Mutations in a minibinder designed against a Paenibacillus YolD-like family protein

Target sequence: MYAVPKPGKKTKSSRPSRDDFELQELAEKLEEAKESNARLNLTVWRMPEQVQGTIDKLDPGTQRVHIQTRFDGMLKVPFIDILSAERVE

Starting minibinder sequence: HPKYTLVIELPNPNVVVIRVYDKNGNIVAEEIVRGLGLSEKKAERLRAKLELIRQLGQNYIDRHNLTGAELAEVLRRIARIIRSFVRRLKRQ

In silico complex, binder last:
Amino acid sequence: MYAVPKPGKKTKSSRPSRDDFELQELAEKLEEAKESNARLNLTVWRMPEQVQGTIDKLDPGTQRVHIQTRFDGMLKVPFIDILSAERVE
Amino acid sequence: HPKYTLVIELPNPNVVVIRVYDKNGNIVAEEIVRGLGLSEKKAERLRAKLELIRQLGQNYIDRHNLTGAELAEVLRRIARIIRSFVRRLKRQ
Repeated sequence: MYAVPKPGKKTKSSRPSRDDFELQELAEKLEEAKESNARLNLTVWRMPEQVQGTIDKLDPGTQRVHIQTRFDGMLKVPFIDILSAERVE
Repeated sequence: HPKYTLVIELPNPNVVVIRVYDKNGNIVAEEIVRGLGLSEKKAERLRAKLELIRQLGQNYIDRHNLTGAELAEVLRRIARIIRSFVRRLKRQ
């Protein structure tokens, strides 16, 4: 079971601030997508393009989400950097 | 001085009741999640999670100037989190 990391204090960049409730919602969405093997479009802070893939796991030890992409292998992205996740239609 | 108080209760292993009260004790928003179908052991695990969710939701409500409609939407968002967690509990 994944525990939501606390949002970082004010960063030096413009990463959007989200409170713990919003981060909990994101975590639940990712867990549900992992369990249903759903493909997601993920908006990741400082990445120029969306990441599309399935969720392999949410790793509490590293606070990273492991995303299996079709063409770029497994990406390991800090949970806090995931700004949105939407199901691919 | 919170303007609103969020209460989340699990009166039995099948039902969660989510309510927001104003400072006068009036219910200004309510959401009920039914049909959970949990064992008593899993219901106790849910209770622990519900307290975390209550705290997060209360902080969110305290930090935002929400209308009644927006409070109702927050409760629906809480219900979605609860349903998702219950689905995972039942797979264990």

All structures and effects described here were computed rather than measured, and come from assessing the binding interface in predicted complexes.

1. R77K reduced predicted binding relative to the starting design. In the binder's second helix, Arg77 had formed a salt bridge with target Glu25 and rested against that residue and Phe21. With lysine there, the complex could not be modelled reliably. Since the charge was conserved, the reach or broad hydrogen-bonding head of arginine may have mattered.

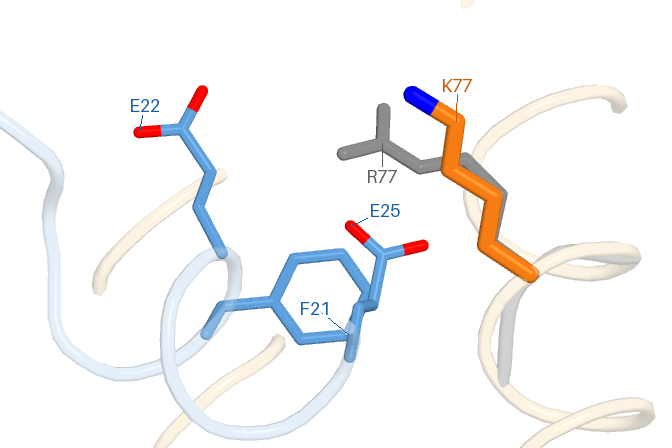
R77K overlaid on the earlier design's pose near target Phe21, Glu22 and Glu25, with the old side chain in gray, the new one in orange and target residues in blue. The close-ups each come from a single predicted structure, whose polar contacts are dashed; a bond that most other predictions lack is treated as absent in the text.

2. R77K+I81W also gave weaker predicted binding than the starting design. Binder Ile81, one helical turn from Arg77, had lain against target Phe21, Glu25 and Glu28. The mutant's placement was uncertain, and because R77K alone had done the same, little could be concluded about the tryptophan.

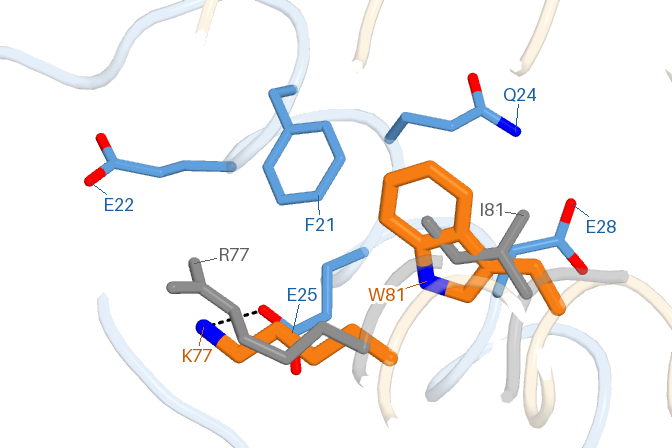
R77K+I81W with target Phe21, Glu22, Gln24, Glu25 and Glu28.

3. With F85V, predicted binding improved, and the mutant became the running best. Phe85, in the binder's second helix, had only grazed target Glu28, and valine made similarly faint contact with Glu28 and Met1. In the first helix, binder Leu52 and Ile53 gained contact with target Met1, while Lys49 lost its salt bridge to Glu28. Removing a bulky ring that contributed little may have let the surfaces settle together differently.

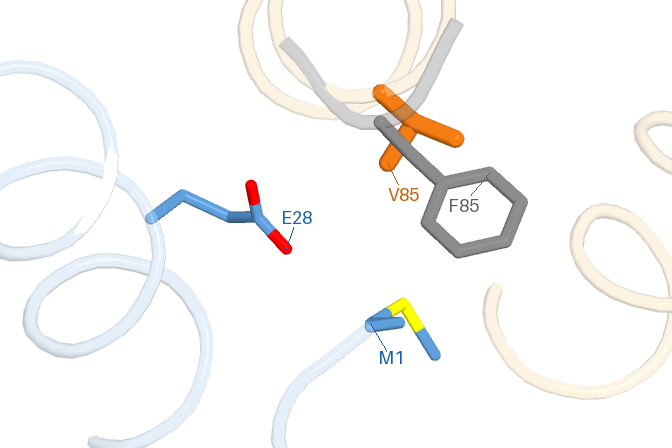
F85V with target Met1 and Glu28.

4. I81W+S84R weakened predicted binding against the running best. Trp81 kept the contacts of isoleucine and added target Gln24. Binder Ser84 had hydrogen-bonded to target Glu28 and Glu32, whereas arginine lay against Lys29 and Glu32 without those bonds. Binder Arg88 gained contact with target Glu32, but Arg77 no longer rested on Phe21 and Glu25, nor Ile53 on Met1. The lost hydrogen bonds were a plausible cost, although the mutations were not separated here.

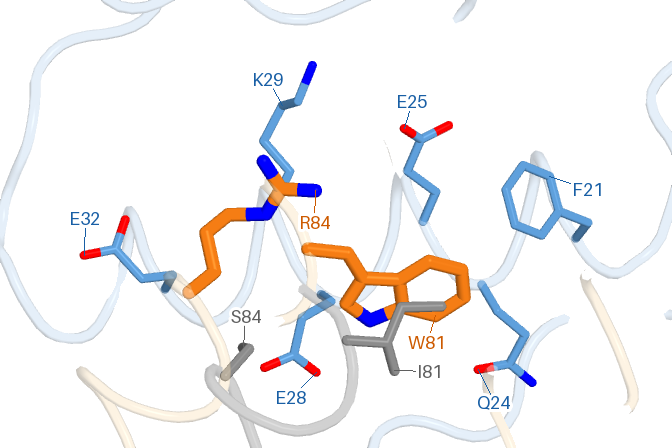
I81W+S84R with target Phe21, Gln24, Glu25, Glu28, Lys29 and Glu32.

5. Y60H strengthened predicted binding and was carried forward. Tyr60, in the binder's first helix, had sat against target Asp19, Phe21 and Glu22. Histidine preserved these contacts and added a hydrogen bond to Asp19. Its smaller ring apparently still covered the patch while placing a nitrogen within reach of the aspartate.

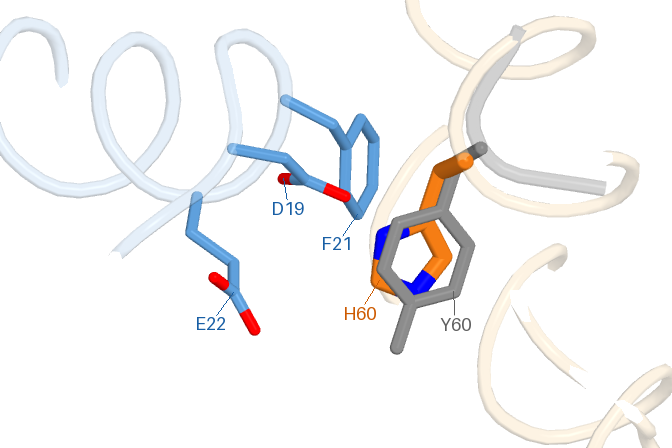
Y60H with target Asp19, Phe21 and Glu22.

6. K49M+N59R+I81W improved predicted binding, and all three mutations entered the running best. In the binder's first helix, Lys49 had only brushed target Met1, and methionine made no persistent contact. Asn59 had been marginally in touch with target Asp20, whereas the longer, positive arginine formed a salt bridge to it. Trp81 again extended the contacts of isoleucine to target Gln24. Elsewhere, binder Arg63 gained contact and a salt bridge with target Asp19, and the Val85 backbone hydrogen-bonded to Glu28, while Ile53 lost contact with Met1 and Arg77 with Phe21. The new charge pairing and the larger ring could both have helped, but neither was tested alone.

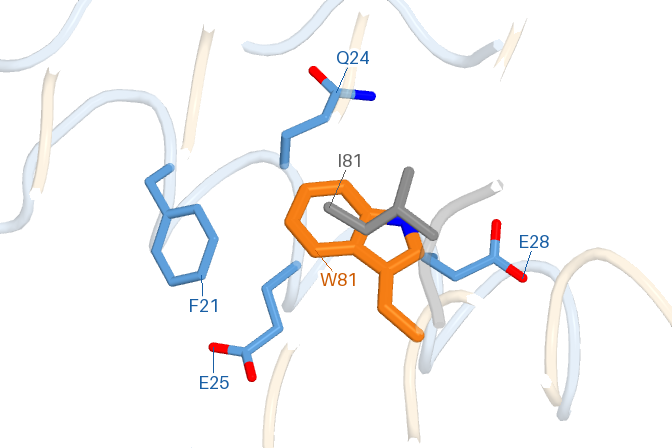
I81W with target Phe21, Gln24, Glu25 and Glu28.

7. Under N24D+R77K+S84R, predicted binding was greatly reduced, and no dependable arrangement of the complex emerged. Binder Asn24 lay in a loop with no lasting target contact. The other mutations replaced Arg77, which paired with target Glu25, and Ser84, which hydrogen-bonded to Glu28 and touched Glu32. These interface changes were the likelier causes.

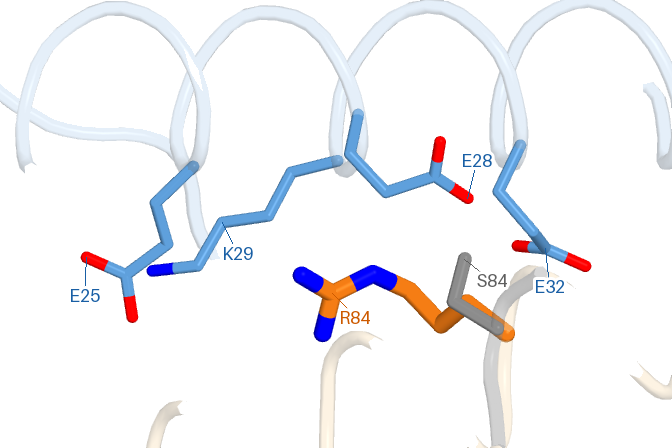
S84R overlaid on the earlier design's pose, with target Glu25, Glu28, Lys29 and Glu32.

8. H64N+S84A+R88F made predicted binding much weaker and left the binder's position unresolved. His64, in a binder loop, had hydrogen-bonded to target Asp19, as Ser84 had to Glu28. Binder Arg88 had formed salt bridges with target Glu28 and Glu35 and lain along Glu31, Glu32 and Glu35. Alanine lacks the hydroxyl and phenylalanine the charge that suited this acidic surface, but the loss could not be apportioned among the mutations.

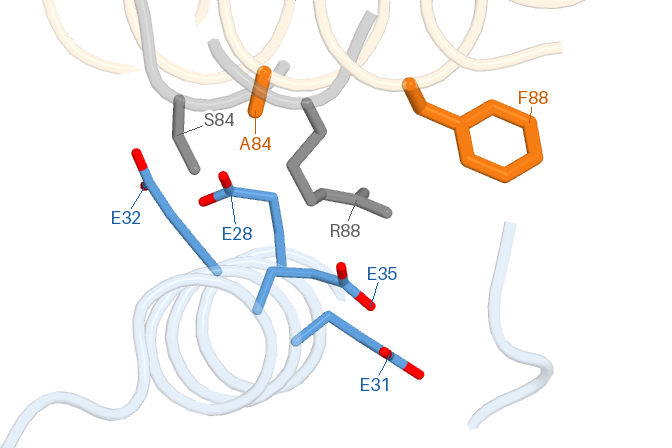
S84A+R88F with target Glu28, Glu31, Glu32 and Glu35.

9. H60Y+S84R+V85F sharply reduced predicted binding, and the modelled complex was too uncertain to interpret. The mutant reversed two earlier gains, giving up the histidine that bonded to target Asp19 and restoring the bulky ring at binder position 85, beside target Glu28. It also removed the Ser84 hydroxyl, so any of the changes could have contributed.

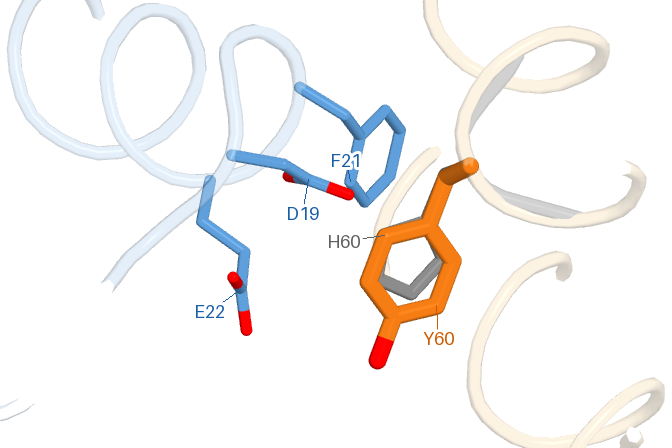
H60Y overlaid on the earlier design's pose, with target Asp19, Phe21 and Glu22.

10. Predicted binding was far weaker with R77K+S84R, which likewise lacked a trustworthy pose. This was mutant 7 without its loop mutation, so N24D was not needed for the loss. Changing the binder's partners for target Glu25 and Glu28 was enough, even though the mutant carried more positive charge toward an acidic helix.

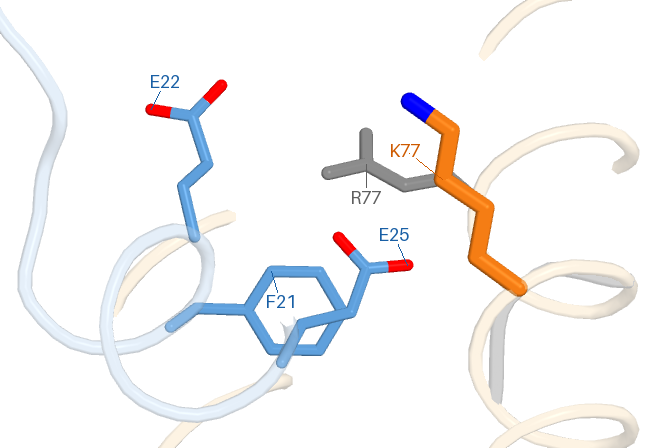
R77K overlaid on the earlier design's pose, with target Phe21, Glu22 and Glu25.

11. S84R alone greatly reduced predicted binding, and the binder could not be placed with confidence. Ser84 had fitted against target Glu28 and Glu32, hydrogen-bonding to the former. In mutant 4, arginine had lacked that bond and approached the like-charged target Lys29. The position therefore seemed to suit a short hydrogen-bond donor better than a long cation.

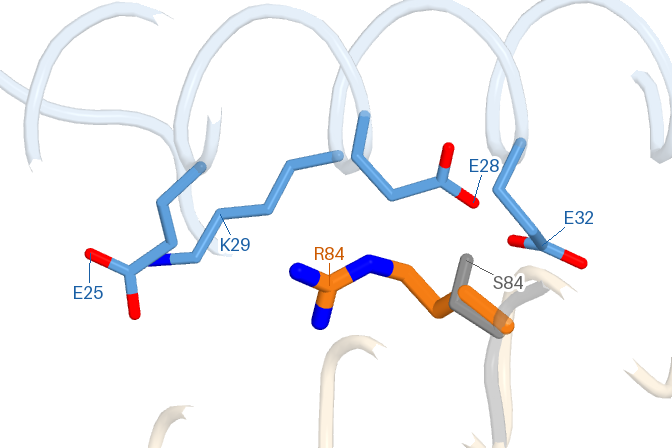
S84R overlaid on the earlier design's pose, with target Glu25, Glu28, Lys29 and Glu32.

12. R88H left predicted binding much weaker, again without a well-defined complex. Histidine is shorter than arginine and mostly uncharged at neutral pH, so it probably could not replace the salt bridges from binder Arg88 to target Glu28 and Glu35. The phenylalanine in mutant 8 had the same shortcomings.

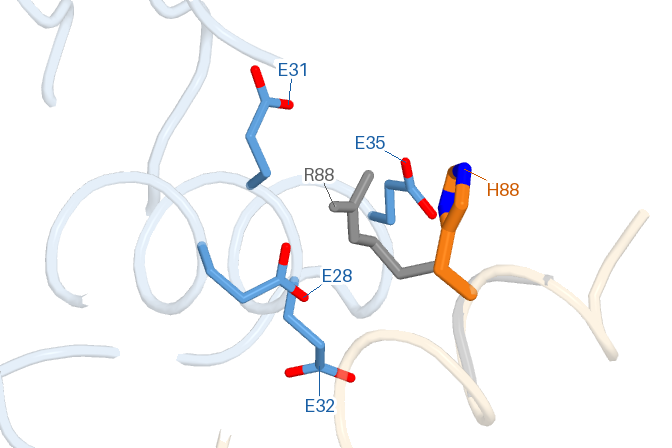
R88H overlaid on the earlier design's pose, with target Glu28, Glu31, Glu32 and Glu35.

13. R77K, now made alone in the running best, strongly reduced predicted binding. As in mutant 1, no reliable pose was obtained. Binder Arg77 no longer rested on target Phe21 in this background, which suggested that its importance lay in how it met Glu25, through both close contact and a salt bridge.

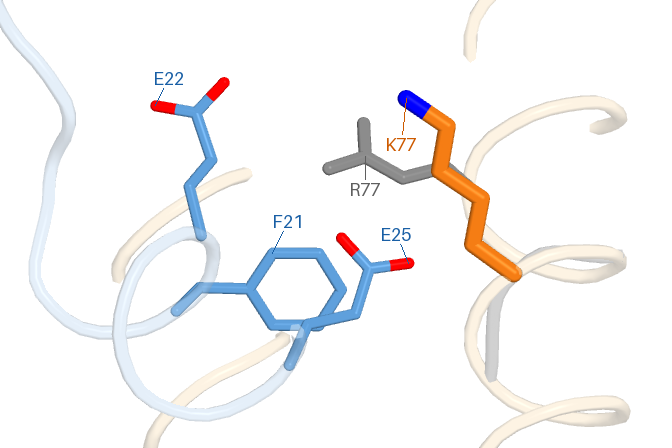
R77K overlaid on the earlier design's pose, with target Phe21, Glu22 and Glu25.

14. L52K+R77V weakened predicted binding substantially. Leu52, in the binder's first helix, had no stable target contact in the running best, whereas lysine reached target Met1. Val77 touched target Phe21 and Glu25, and binder Val74 also met Phe21, but the salt bridge to Glu25 was gone. Binder Ser84 lost its contact and hydrogen bond with target Glu28, and Val85 its backbone bond to the same residue. The added contacts apparently did not make up for the lost polar ones, though the share due to L52K was unknown.

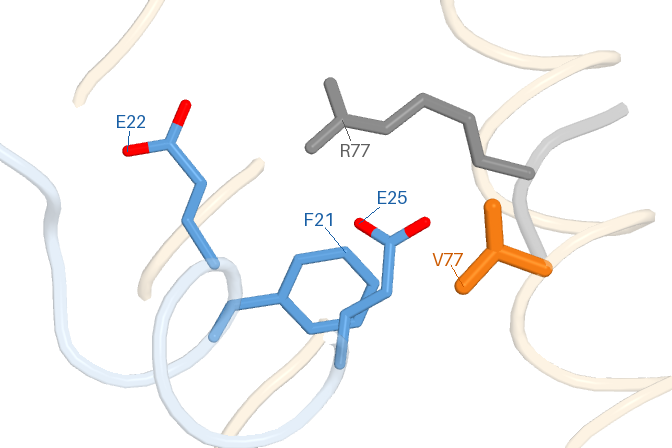
R77V with target Phe21, Glu22 and Glu25.

15. R63N left predicted binding essentially unchanged, and the running best kept its arginine. In the binder's first helix, Arg63 had leaned on target Asp19 and formed salt bridges with Asp19 and Asp20, while asparagine made no consistent contact. The contacts did not explain why this cost so little, although binder Arg59, His60 and His64 may have engaged these aspartates sufficiently.

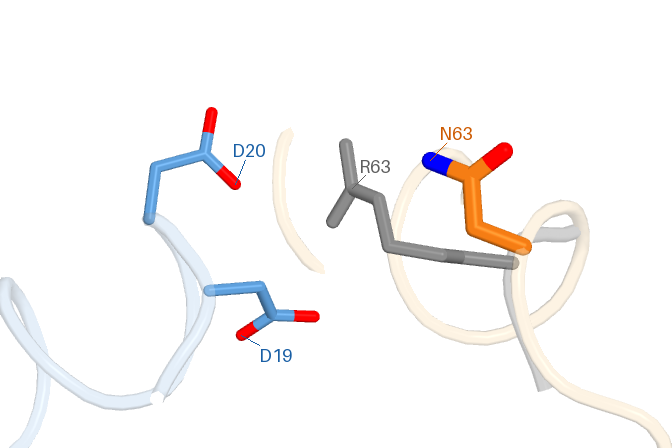
R63N with target Asp19 and Asp20.

16. With N14D+E51R, predicted binding was stronger, and both mutations were kept. Neither binder position 14, in a loop, nor position 51, in the first helix, made sustained contact with the target before or after mutation. The contacts thus offered no explanation. An effect on the binder's fold or overall charge was possible, but could not be assigned to either mutation.

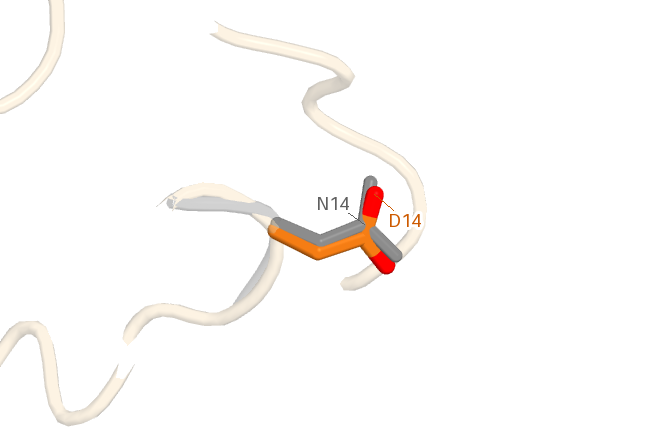
N14D, with no target residue close enough to be drawn.

Mutant 16 was the best design overall. It carried N14D+K49M+E51R+N59R+Y60H+I81W+F85V, had a confidently modelled interface, and showed far stronger predicted binding than the starting design.

Final minibinder sequence: HPKYTLVIELPNPDVVVIRVYDKNGNIVAEEIVRGLGLSEKKAERLRAMLRLIRQLGQRHIDRHNLTGAELAEVLRRIARWIRSVVRRLKRQ

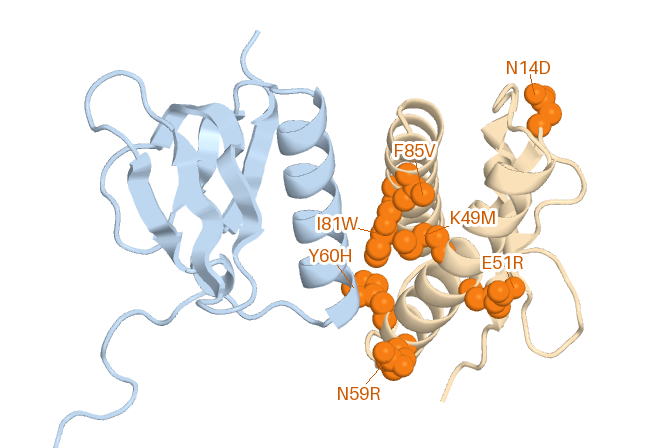
The whole final complex, with the target in pale blue, the binder in pale orange and side chains that differ from the start as orange spheres.

The predictions favored a binder that met the acidic stretch from target Asp19 to Glu35 with well-placed arginines and hydrogen-bond donors, while covering target Phe21 with Leu56, His60, Ile78 and Trp81. The clearest preferences were for binder Arg77 opposite target Glu22 and Glu25, a small polar Ser84 against Glu28, and Arg88 between Glu28 and Glu35. Histidine was preferred to tyrosine at binder position 60, beside target Asp19, and valine to phenylalanine at position 85. Binder Arg59, paired with target Asp20, and Trp81 were supported only as part of a combination. Binder His64 bonded to target Asp19, Arg87 to Glu32, and Arg91 to Glu32 and Glu35, but their individual importance was not tested, and Arg63 appeared dispensable.

The predictions disfavored lysine at binder position 77, arginine at 84 and histidine at 88, as well as combinations that traded polar side chains at these positions for nonpolar ones. Positive charge was favored where its length and geometry suited a particular carboxylate, and the acidity of the target alone was not a reason to add it.